# Nanobody variants against a bacterial DUF6283 family protein

Target, a DUF6283 family protein: MAQRNSKDLFRLKRPCADCPFRADRPQQKGWLGYQRAKEISTHVLQENGVFPCHKTLYRGKKHEAMCAGALSMLHHATAQDSPFGNGAVQIAERLGWYDPATQNHDTPVFADIEQMARFHANGIDVGDGV

Starting nanobody, numbered sequentially along the chain: QVQLQESGGGLVQAGGSLRLSCAASGSTSGIILMGWYRQAPGKEREFVAGILSDGRTDYADSVKGRFTISRDNDTVYLQMNSLKPEDTAVYYCAALVWEDDDYFGLRLYWGQGTQVTVSS

Predicted starting complex, target first:
């Protein structure tokens, strides 16, 4: 089993300026493409995962932190319809790594997978990369 | 990718014991926690026990003192003592993985489940 500094995983408390999960950034239309946006939102909402913030990628694995926009989208969706929520986030809450009360949930984020995927669609037939 | 294989479920009388096993295979280097959830008919899946990569353990209140989680490399065990009819459920192994993969970060993987039935 790998060693991780679990306190740092959830250190980001608000979505970054370029967060792909934000619904209030029209300049990001078409950025990810339909398939990539669908993959990462599905990962969060249906596959018990949490996506890392792209601004923390490529700086070494221990510097990666969870995307606050993804956590906010999950928070809003869980409050509405999902009795199970996200199992990875539930474990993080139980272990004290994540406290949803400390997150900013006021930044507009996409409501569901299809809304996010269509916003990021760019008309390319092949799967879109990040 | 991580695959989980449970074993050890079955039928036992109230007050009895069972030992569940879960072997992880595949890309196991990113596993930061392994544990057990359970789902009784008509109920939500609930956390039972977990063991972190550093050896720390955590238990649901309903099983504290009766269940013990332990680890040997990438295999975890759940020793279930003093079983009660309300422990009847499908028990799922779970692995929380921090992937070294640019496509995904933190992800929870599940096993197929193993039935535990405790008769009164």
């Amino acid at each position: 089993m790998a060693q991780r500094n679990s306190k740092d995983l959830f250190r980001l408390k608000r979505p970054c300026a370029d967060c792909p999960f934000r619904a209030d950034r029209p300049q990001q239309k078409g950025w990810l493409g339909y398939q990539r946006a669908k993959e990462i939102s599905t990962h969060v909402l249906q596959e018990n995962g949490v996506f890392p913030c792209h601004k923390t990628l490529y700086r070494g694995k221990k510097h990666e932190a969870m995307c606050a926009g993804a956590l906010s989208m999950l928070h809003h969706a869980t409050a509405q319809d999902s009795p199970f929520g996200n199992g990875a986030v539930q474990i993080a809450e139980r272990l004290g790594w994540y406290d949803p009360a400390t997150q900013n949930h006021d930044t507009p984020v996409f409501a569901d997978i299809e809304q996010m995927a269509r916003f990021h669609a760019n008309g390319i037939d092949v799967g879109d990369g990040v | 990718q991580v695959q989980l294989q449970e074993s050890g479920g079955g039928l036992v009388q109230a007050g009895g014991s069972l030992r569940l096993s879960c072997a992880a295979s595949g890309s196991t280097s990113g596993i930061i926690l392994m544990g057990w959830y359970r789902q009784a008919p008509g109920k939500e899946r609930e956390f039972v026990a977990g063991i972190l990569s550093d050896g720390r353990t955590d238990y649901a209140d309903s099983v504290k003192g009766r269940f013990t989680i332990s680890r040997d490399n990438d295999t975890v065990y759940l020793q279930m003592n003093s079983l009660k009819p309300e422990d009847t459920a499908v028990y799922y192994c779970a692995a929380l993985v921090w992937e070294d993969d640019d496509y995904f970060g933190l992800r929870l993987y599940w096993g197929q489940g193993t039935q535990v039935t405790v008769s009164s």

All structures and binding effects described here were computed, and none were measured.

## 1. W98H and L106D

With CDR3 mutations W98H and L106D, predicted binding fell sharply. Trp98 had rested against target Arg4, Leu9, Lys61, Glu64 and Met66, and Leu106 against Phe10, Val50 and Ala88. The variant could not be placed reliably. A smaller ring and a carboxylate among nonpolar residues could each have contributed.

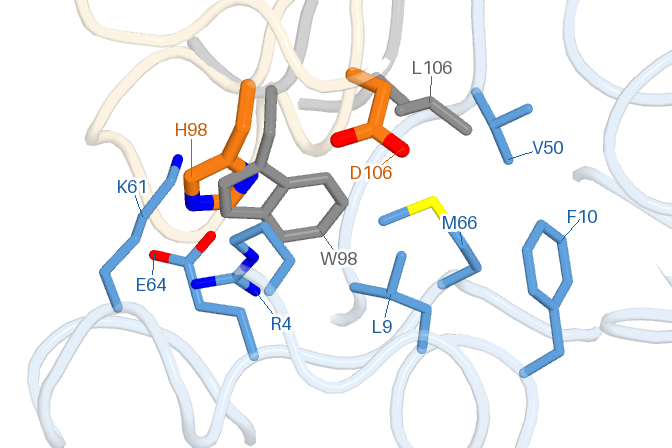
W98H and L106D overlaid on the parent pose, with old side chains gray, new ones orange and target residues, including Leu9, Phe10 and Val50, blue. Here and below, any dashes link polar atoms that lie close in one sampled model; the text follows the consensus of the predictions, so the two can differ.

## 2. D101E

The CDR3 mutation D101E was predicted to be damaging. Asp101 had only grazed target Lys61, and the variant's pose was uncertain. So marginal a contact did not explain the loss.

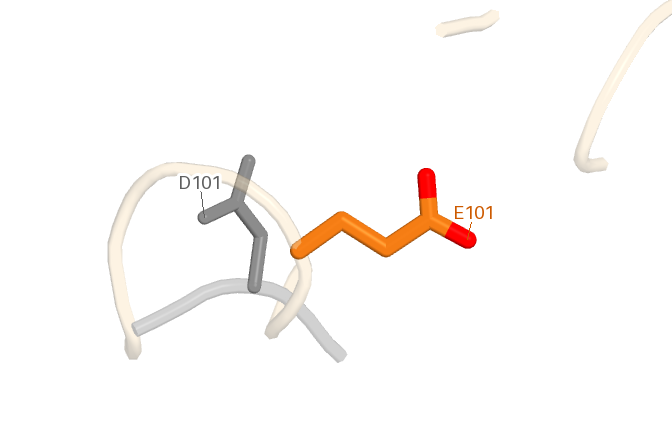
D101E, with no target residue near enough to draw.

## 3. W98F and Y103P

Combining W98F and Y103P in CDR3 lowered computed binding. Tyr103 had lain against target Arg36 and hydrogen-bonded to it through the backbone. No dependable pose emerged. Phenylalanine offers less surface than tryptophan and proline constrains the backbone, so either might have been responsible.

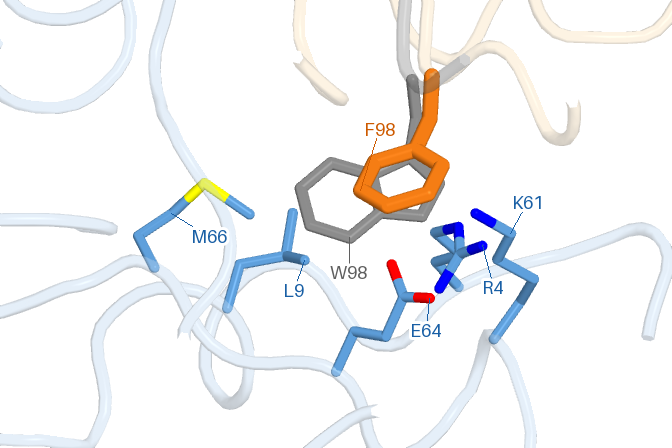
W98F beside target Arg4, Leu9, Lys61, Glu64 and Met66.

## 4. Y103G

Y103G was predicted to be tolerated, ranking level with the parent sequence, which was kept. Glycine made only glancing contact with target Arg36, Phe51 and Pro52, suggesting that tyrosine's interactions with Arg36 were dispensable.

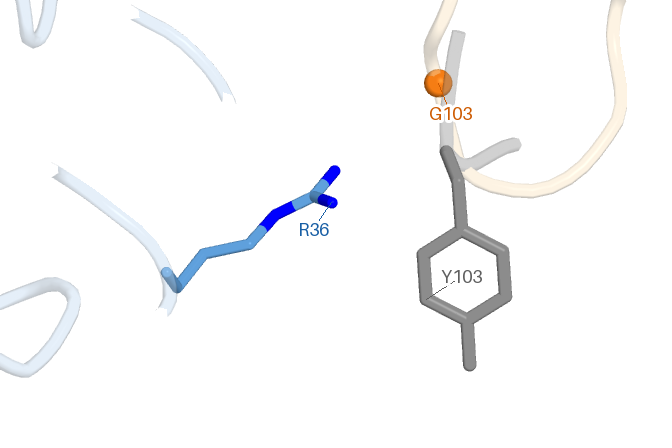
Y103G beside target Arg36.

## 5. G105H

The variant carrying G105H in CDR3 ranked much worse. Gly105 had brushed target His43, Val50 and Pro52, whereas histidine left the pose unresolved. The site may lack room for a ring, or the loop may need glycine's flexibility.

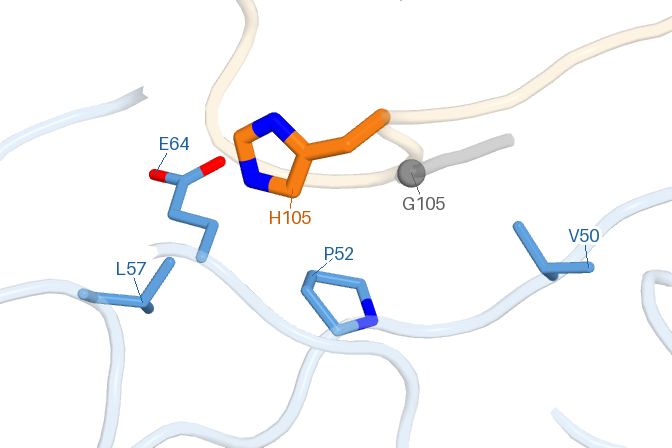
G105H near target Val50, Pro52, Leu57 and Glu64.

## 6. Y103F

Y103F left computed binding essentially unchanged and was not adopted. Phenylalanine still leaned on target Arg36, although the backbone hydrogen bond disappeared. As with glycine, neither that bond nor the tyrosine hydroxyl seemed necessary.

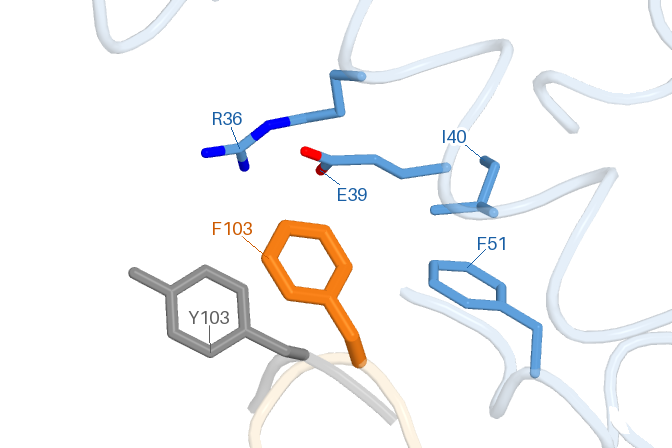
Y103F near target Arg36, Glu39, Ile40 and Phe51.

## 7. L33R and I51L

L33R in CDR1 with I51L in CDR2 was predicted to bind far more weakly. Leu33 had met target Ile91, while Ile51 scarcely reached target Met1. The variant had no reliable placement. Arginine would plausibly suit the nonpolar Ile91 surface poorly, but its effect was not isolated.

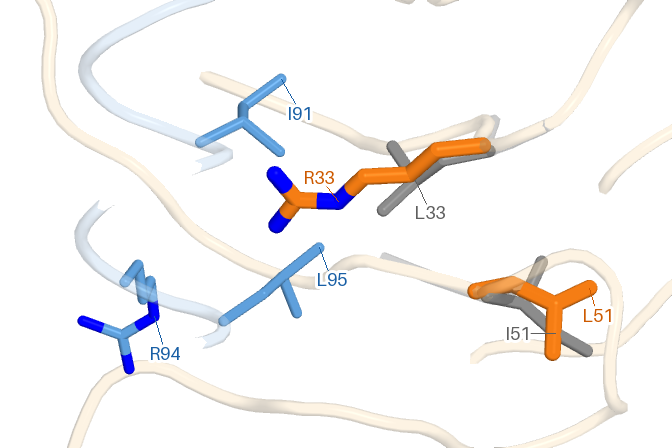
L33R and I51L overlaid on the parent pose, near target Ile91, Arg94 and Leu95.

## 8. V97A and L106I

The CDR3 pair V97A and L106I was predicted to bind more tightly and became the parent sequence. Neither valine nor alanine at 97 held a persistent target contact. Ile106 kept leucine's packing and backbone hydrogen bond with target Val50, but exchanged Phe10 and Ala88 for Leu9.

Binder Tyr103 gained contact with target Glu39, and binder Arg107 with target Gly49, while binder Ile31 and Met34 lost their hold on the target's N-terminus. The loop may have settled into a better fit, though neither mutation could be credited alone.

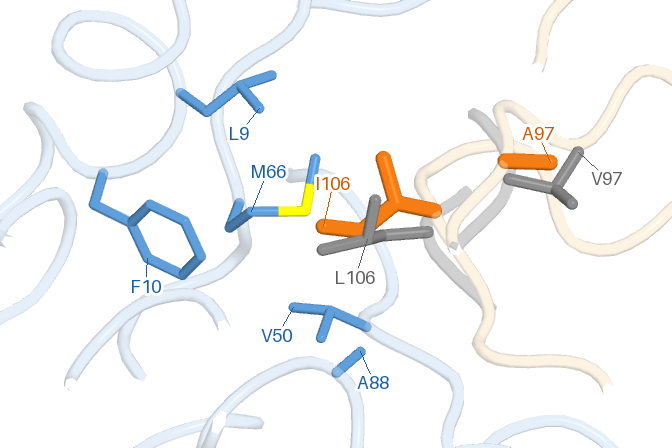
V97A and L106I with target Leu9, Phe10, Val50, Met66 and Ala88.

## 9. S53H and I106V

Computed binding dropped steeply when S53H in CDR2 accompanied I106V. Ser53 had no lasting target contact in this parent, and the variant's pose was uncertain. Valine may have been too short to reach both target Leu9 and Val50, or histidine too bulky at 53.

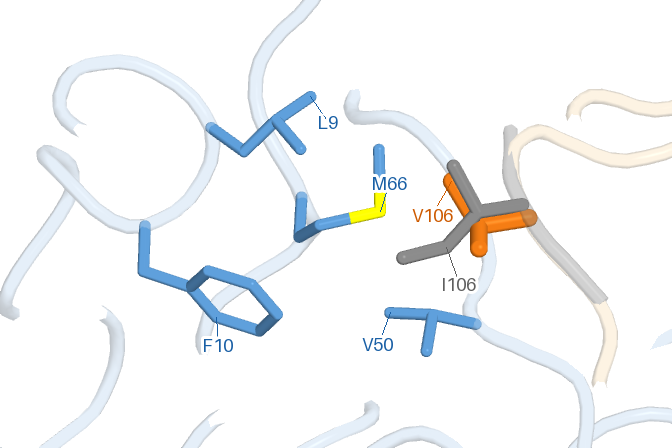
I106V beside target Leu9, Phe10, Val50 and Met66.

## 10. W98M and R107H

Together, W98M and R107H in CDR3 were predicted to be strongly damaging. Met98 kept tryptophan's contact with target Leu9, lost Lys61 and reached Arg4 and Glu64. His107 preserved a hydrogen bond to the target Glu47 backbone but lost arginine's packing against His43 and Gly49. Binder Ile106 gained target Met66, and binder Tyr103 lost target Glu39. Giving up the broad indole or arginine's reach may have outweighed the new contacts.

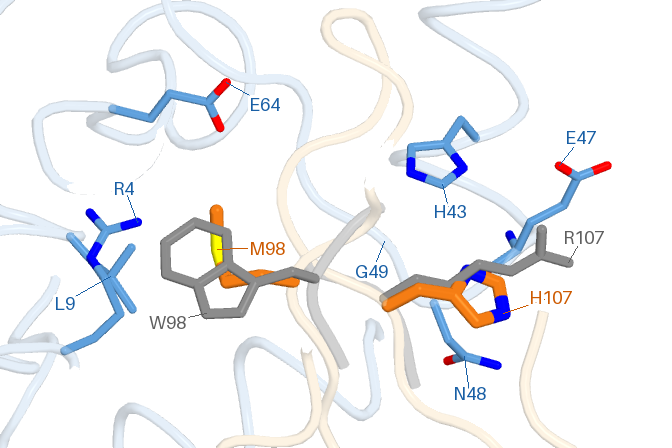
W98M and R107H with target residues including Leu9, His43, Glu47 and Glu64.

## 11. W98Y and G105F

The W98Y and G105F variant ranked far worse. Trp98 had contacted target Leu9 and Lys61, and Gly105 had skimmed Val50, Pro52, Glu64 and Met66. No trustworthy pose was found. Crowding at 105 would fit the earlier histidine result, although losing tryptophan may also have mattered.

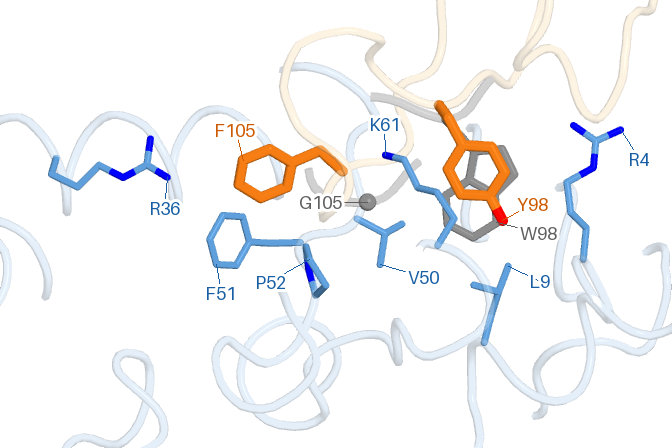
W98Y and G105F overlaid on the parent pose, near target Leu9, Val50, Pro52 and Lys61.

## 12. F104M

F104M in CDR3 was predicted to be advantageous and was carried into the parent sequence. Phe104 had lain against target Pro52, Leu57 and Tyr58. Met104 instead nestled against His43 and Phe51, with its backbone hydrogen-bonded to His43.

The binder's Ile106 backbone and Arg107 also gained hydrogen bonds to target His43, and binder Tyr103 moved from target Glu39 to Leu57. Flexible methionine probably let the loop close around His43 while keeping nonpolar contact.

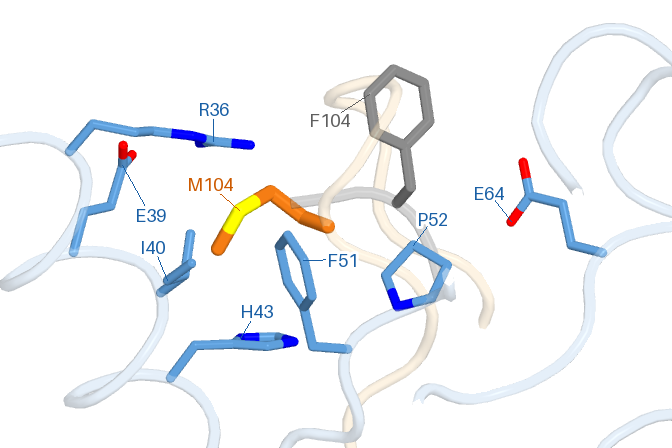
F104M with target residues including His43, Phe51 and Pro52.

## 13. D101E

On the updated parent, D101E made no appreciable difference to computed binding and was not retained. Asp101 had lightly touched target Arg36, whereas Glu101 sat near the like-charged target Glu39. Framework Arg45 gained contact with target Phe84, perhaps offsetting any repulsion. The contrast with variant 2 suggested a dependence on the surrounding loop.

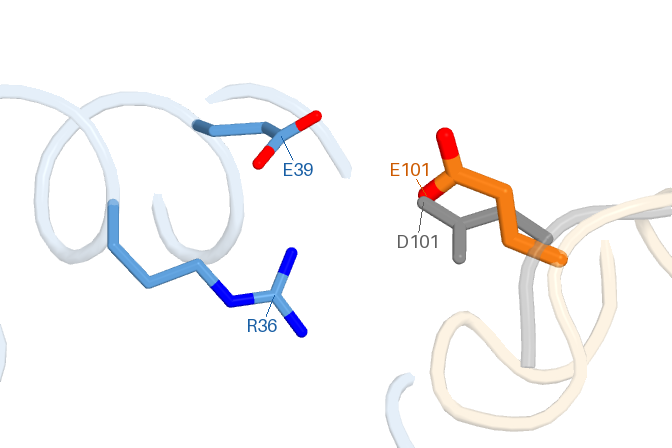
D101E near target Arg36 and Glu39.

## 14. I106P and R107N

Introducing I106P and R107N greatly weakened predicted binding. The Ile106 backbone had hydrogen-bonded to target His43 and Val50, and Arg107 had formed a salt bridge with target Glu47. The variant could not be positioned with confidence. Proline lacks a backbone NH and asparagine lacks arginine's charge and length, so either could have disrupted this network.

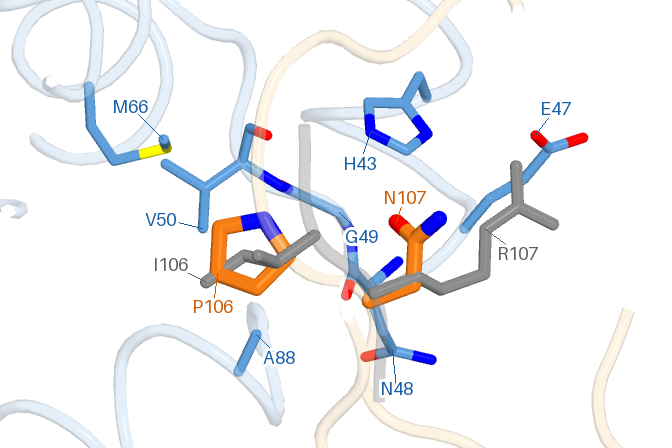
I106P and R107N overlaid on the parent pose, near target His43, Glu47 and Val50.

## 15. D100E and Y103G

The CDR3 combination D100E and Y103G was predicted to be neutral, so the parent sequence stood. Neither acid at 100 engaged the target consistently. Gly103 replaced tyrosine's backbone bond to target Arg36 and packing against Leu57 with faint contacts, again suggesting that the ring contributed little.

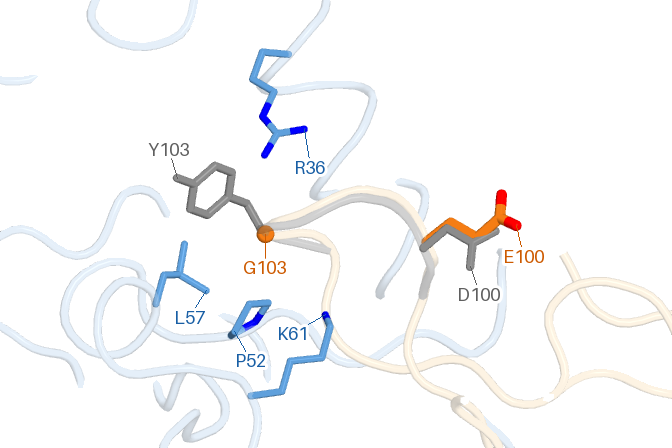
D100E and Y103G near target Arg36, Pro52, Leu57 and Lys61.

## 16. D100E

Alone, D100E also ranked about level with the parent and was set aside. Glutamate, like aspartate, made no stable target contact, which probably explained why its extra length mattered little.

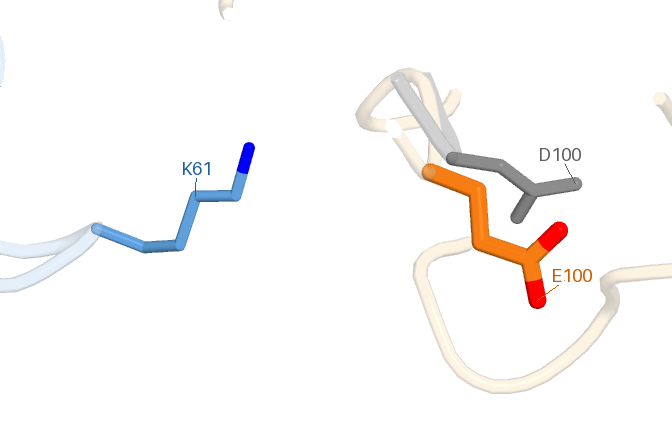
D100E near target Lys61.

## 17. L96F and R107F

With L96F and R107F in CDR3, computed binding went down sharply. Leu96 had rested on target Ala88, and Arg107 had engaged target His43, Glu47 and Gly49. The variant's placement was unreliable. Phenylalanine may have crowded Ala88 from position 96, and at 107 it could not supply arginine's salt bridge or side-chain hydrogen bonding.

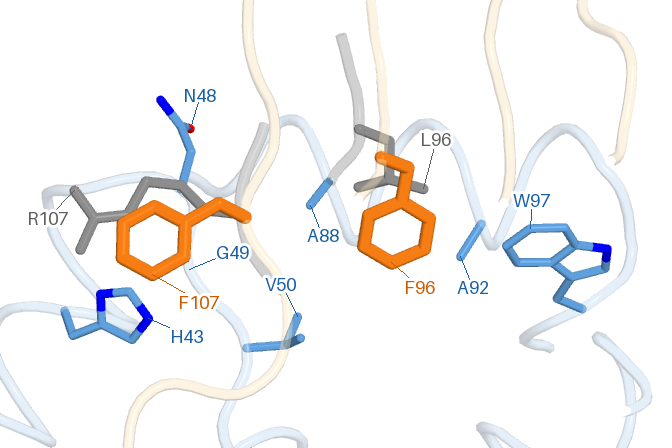
L96F and R107F overlaid on the parent pose, near target His43, Gly49 and Ala88.

## Final design and target preferences

The best design, variant 12, carried V97A, F104M and L106I. It ranked far better than the starting nanobody, with a moderately confident predicted interface.

Final sequence: QVQLQESGGGLVQAGGSLRLSCAASGSTSGIILMGWYRQAPGKEREFVAGILSDGRTDYADSVKGRFTISRDNDTVYLQMNSLKPEDTAVYYCAALAWEDDDYMGIRLYWGQGTQVTVSS

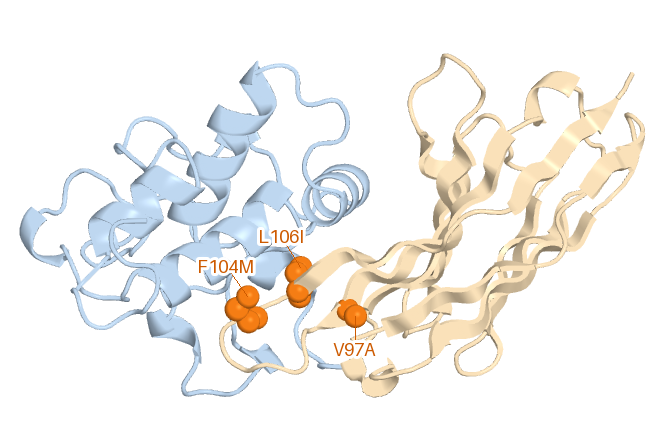
The final complex, with the target pale blue, the binder pale orange and side chains that differ from the start as orange spheres.

The predictions favored a CDR3 fitted closely to target His43 and the stretch from Glu47 to Phe51. This meant flexible, nonpolar methionine at binder position 104, glycine at 105, isoleucine at 106 (introduced with Ala97) and long, positive arginine at 107. Backbone hydrogen bonds linked binder Ile106 and Leu108 to target Val50 and Asn48. Binder Trp98 covered target Leu9, Lys61, Glu64 and Met66. Every variant replacing Trp98 or Arg107 ranked worse, though each carried another mutation.

A second, largely nonpolar patch was mostly untested. Binder Leu33, Tyr37, Leu96 and Leu108 covered target Ala88 and Ile91, binder Ile32 and Leu52 met target Trp97, and binder Phe47, Asp58 and Tyr59 engaged target Arg94, Asp58 through a salt bridge.

Binder position 100 tolerated glutamate and 103 tolerated glycine or phenylalanine, without predicted gain, while glutamate at 101 was neutral at best. The predictions argued against a ring at 105 and, less directly because the mutations were paired, against charge at 33 or 106, proline at 103 or 106, and added bulk at 96.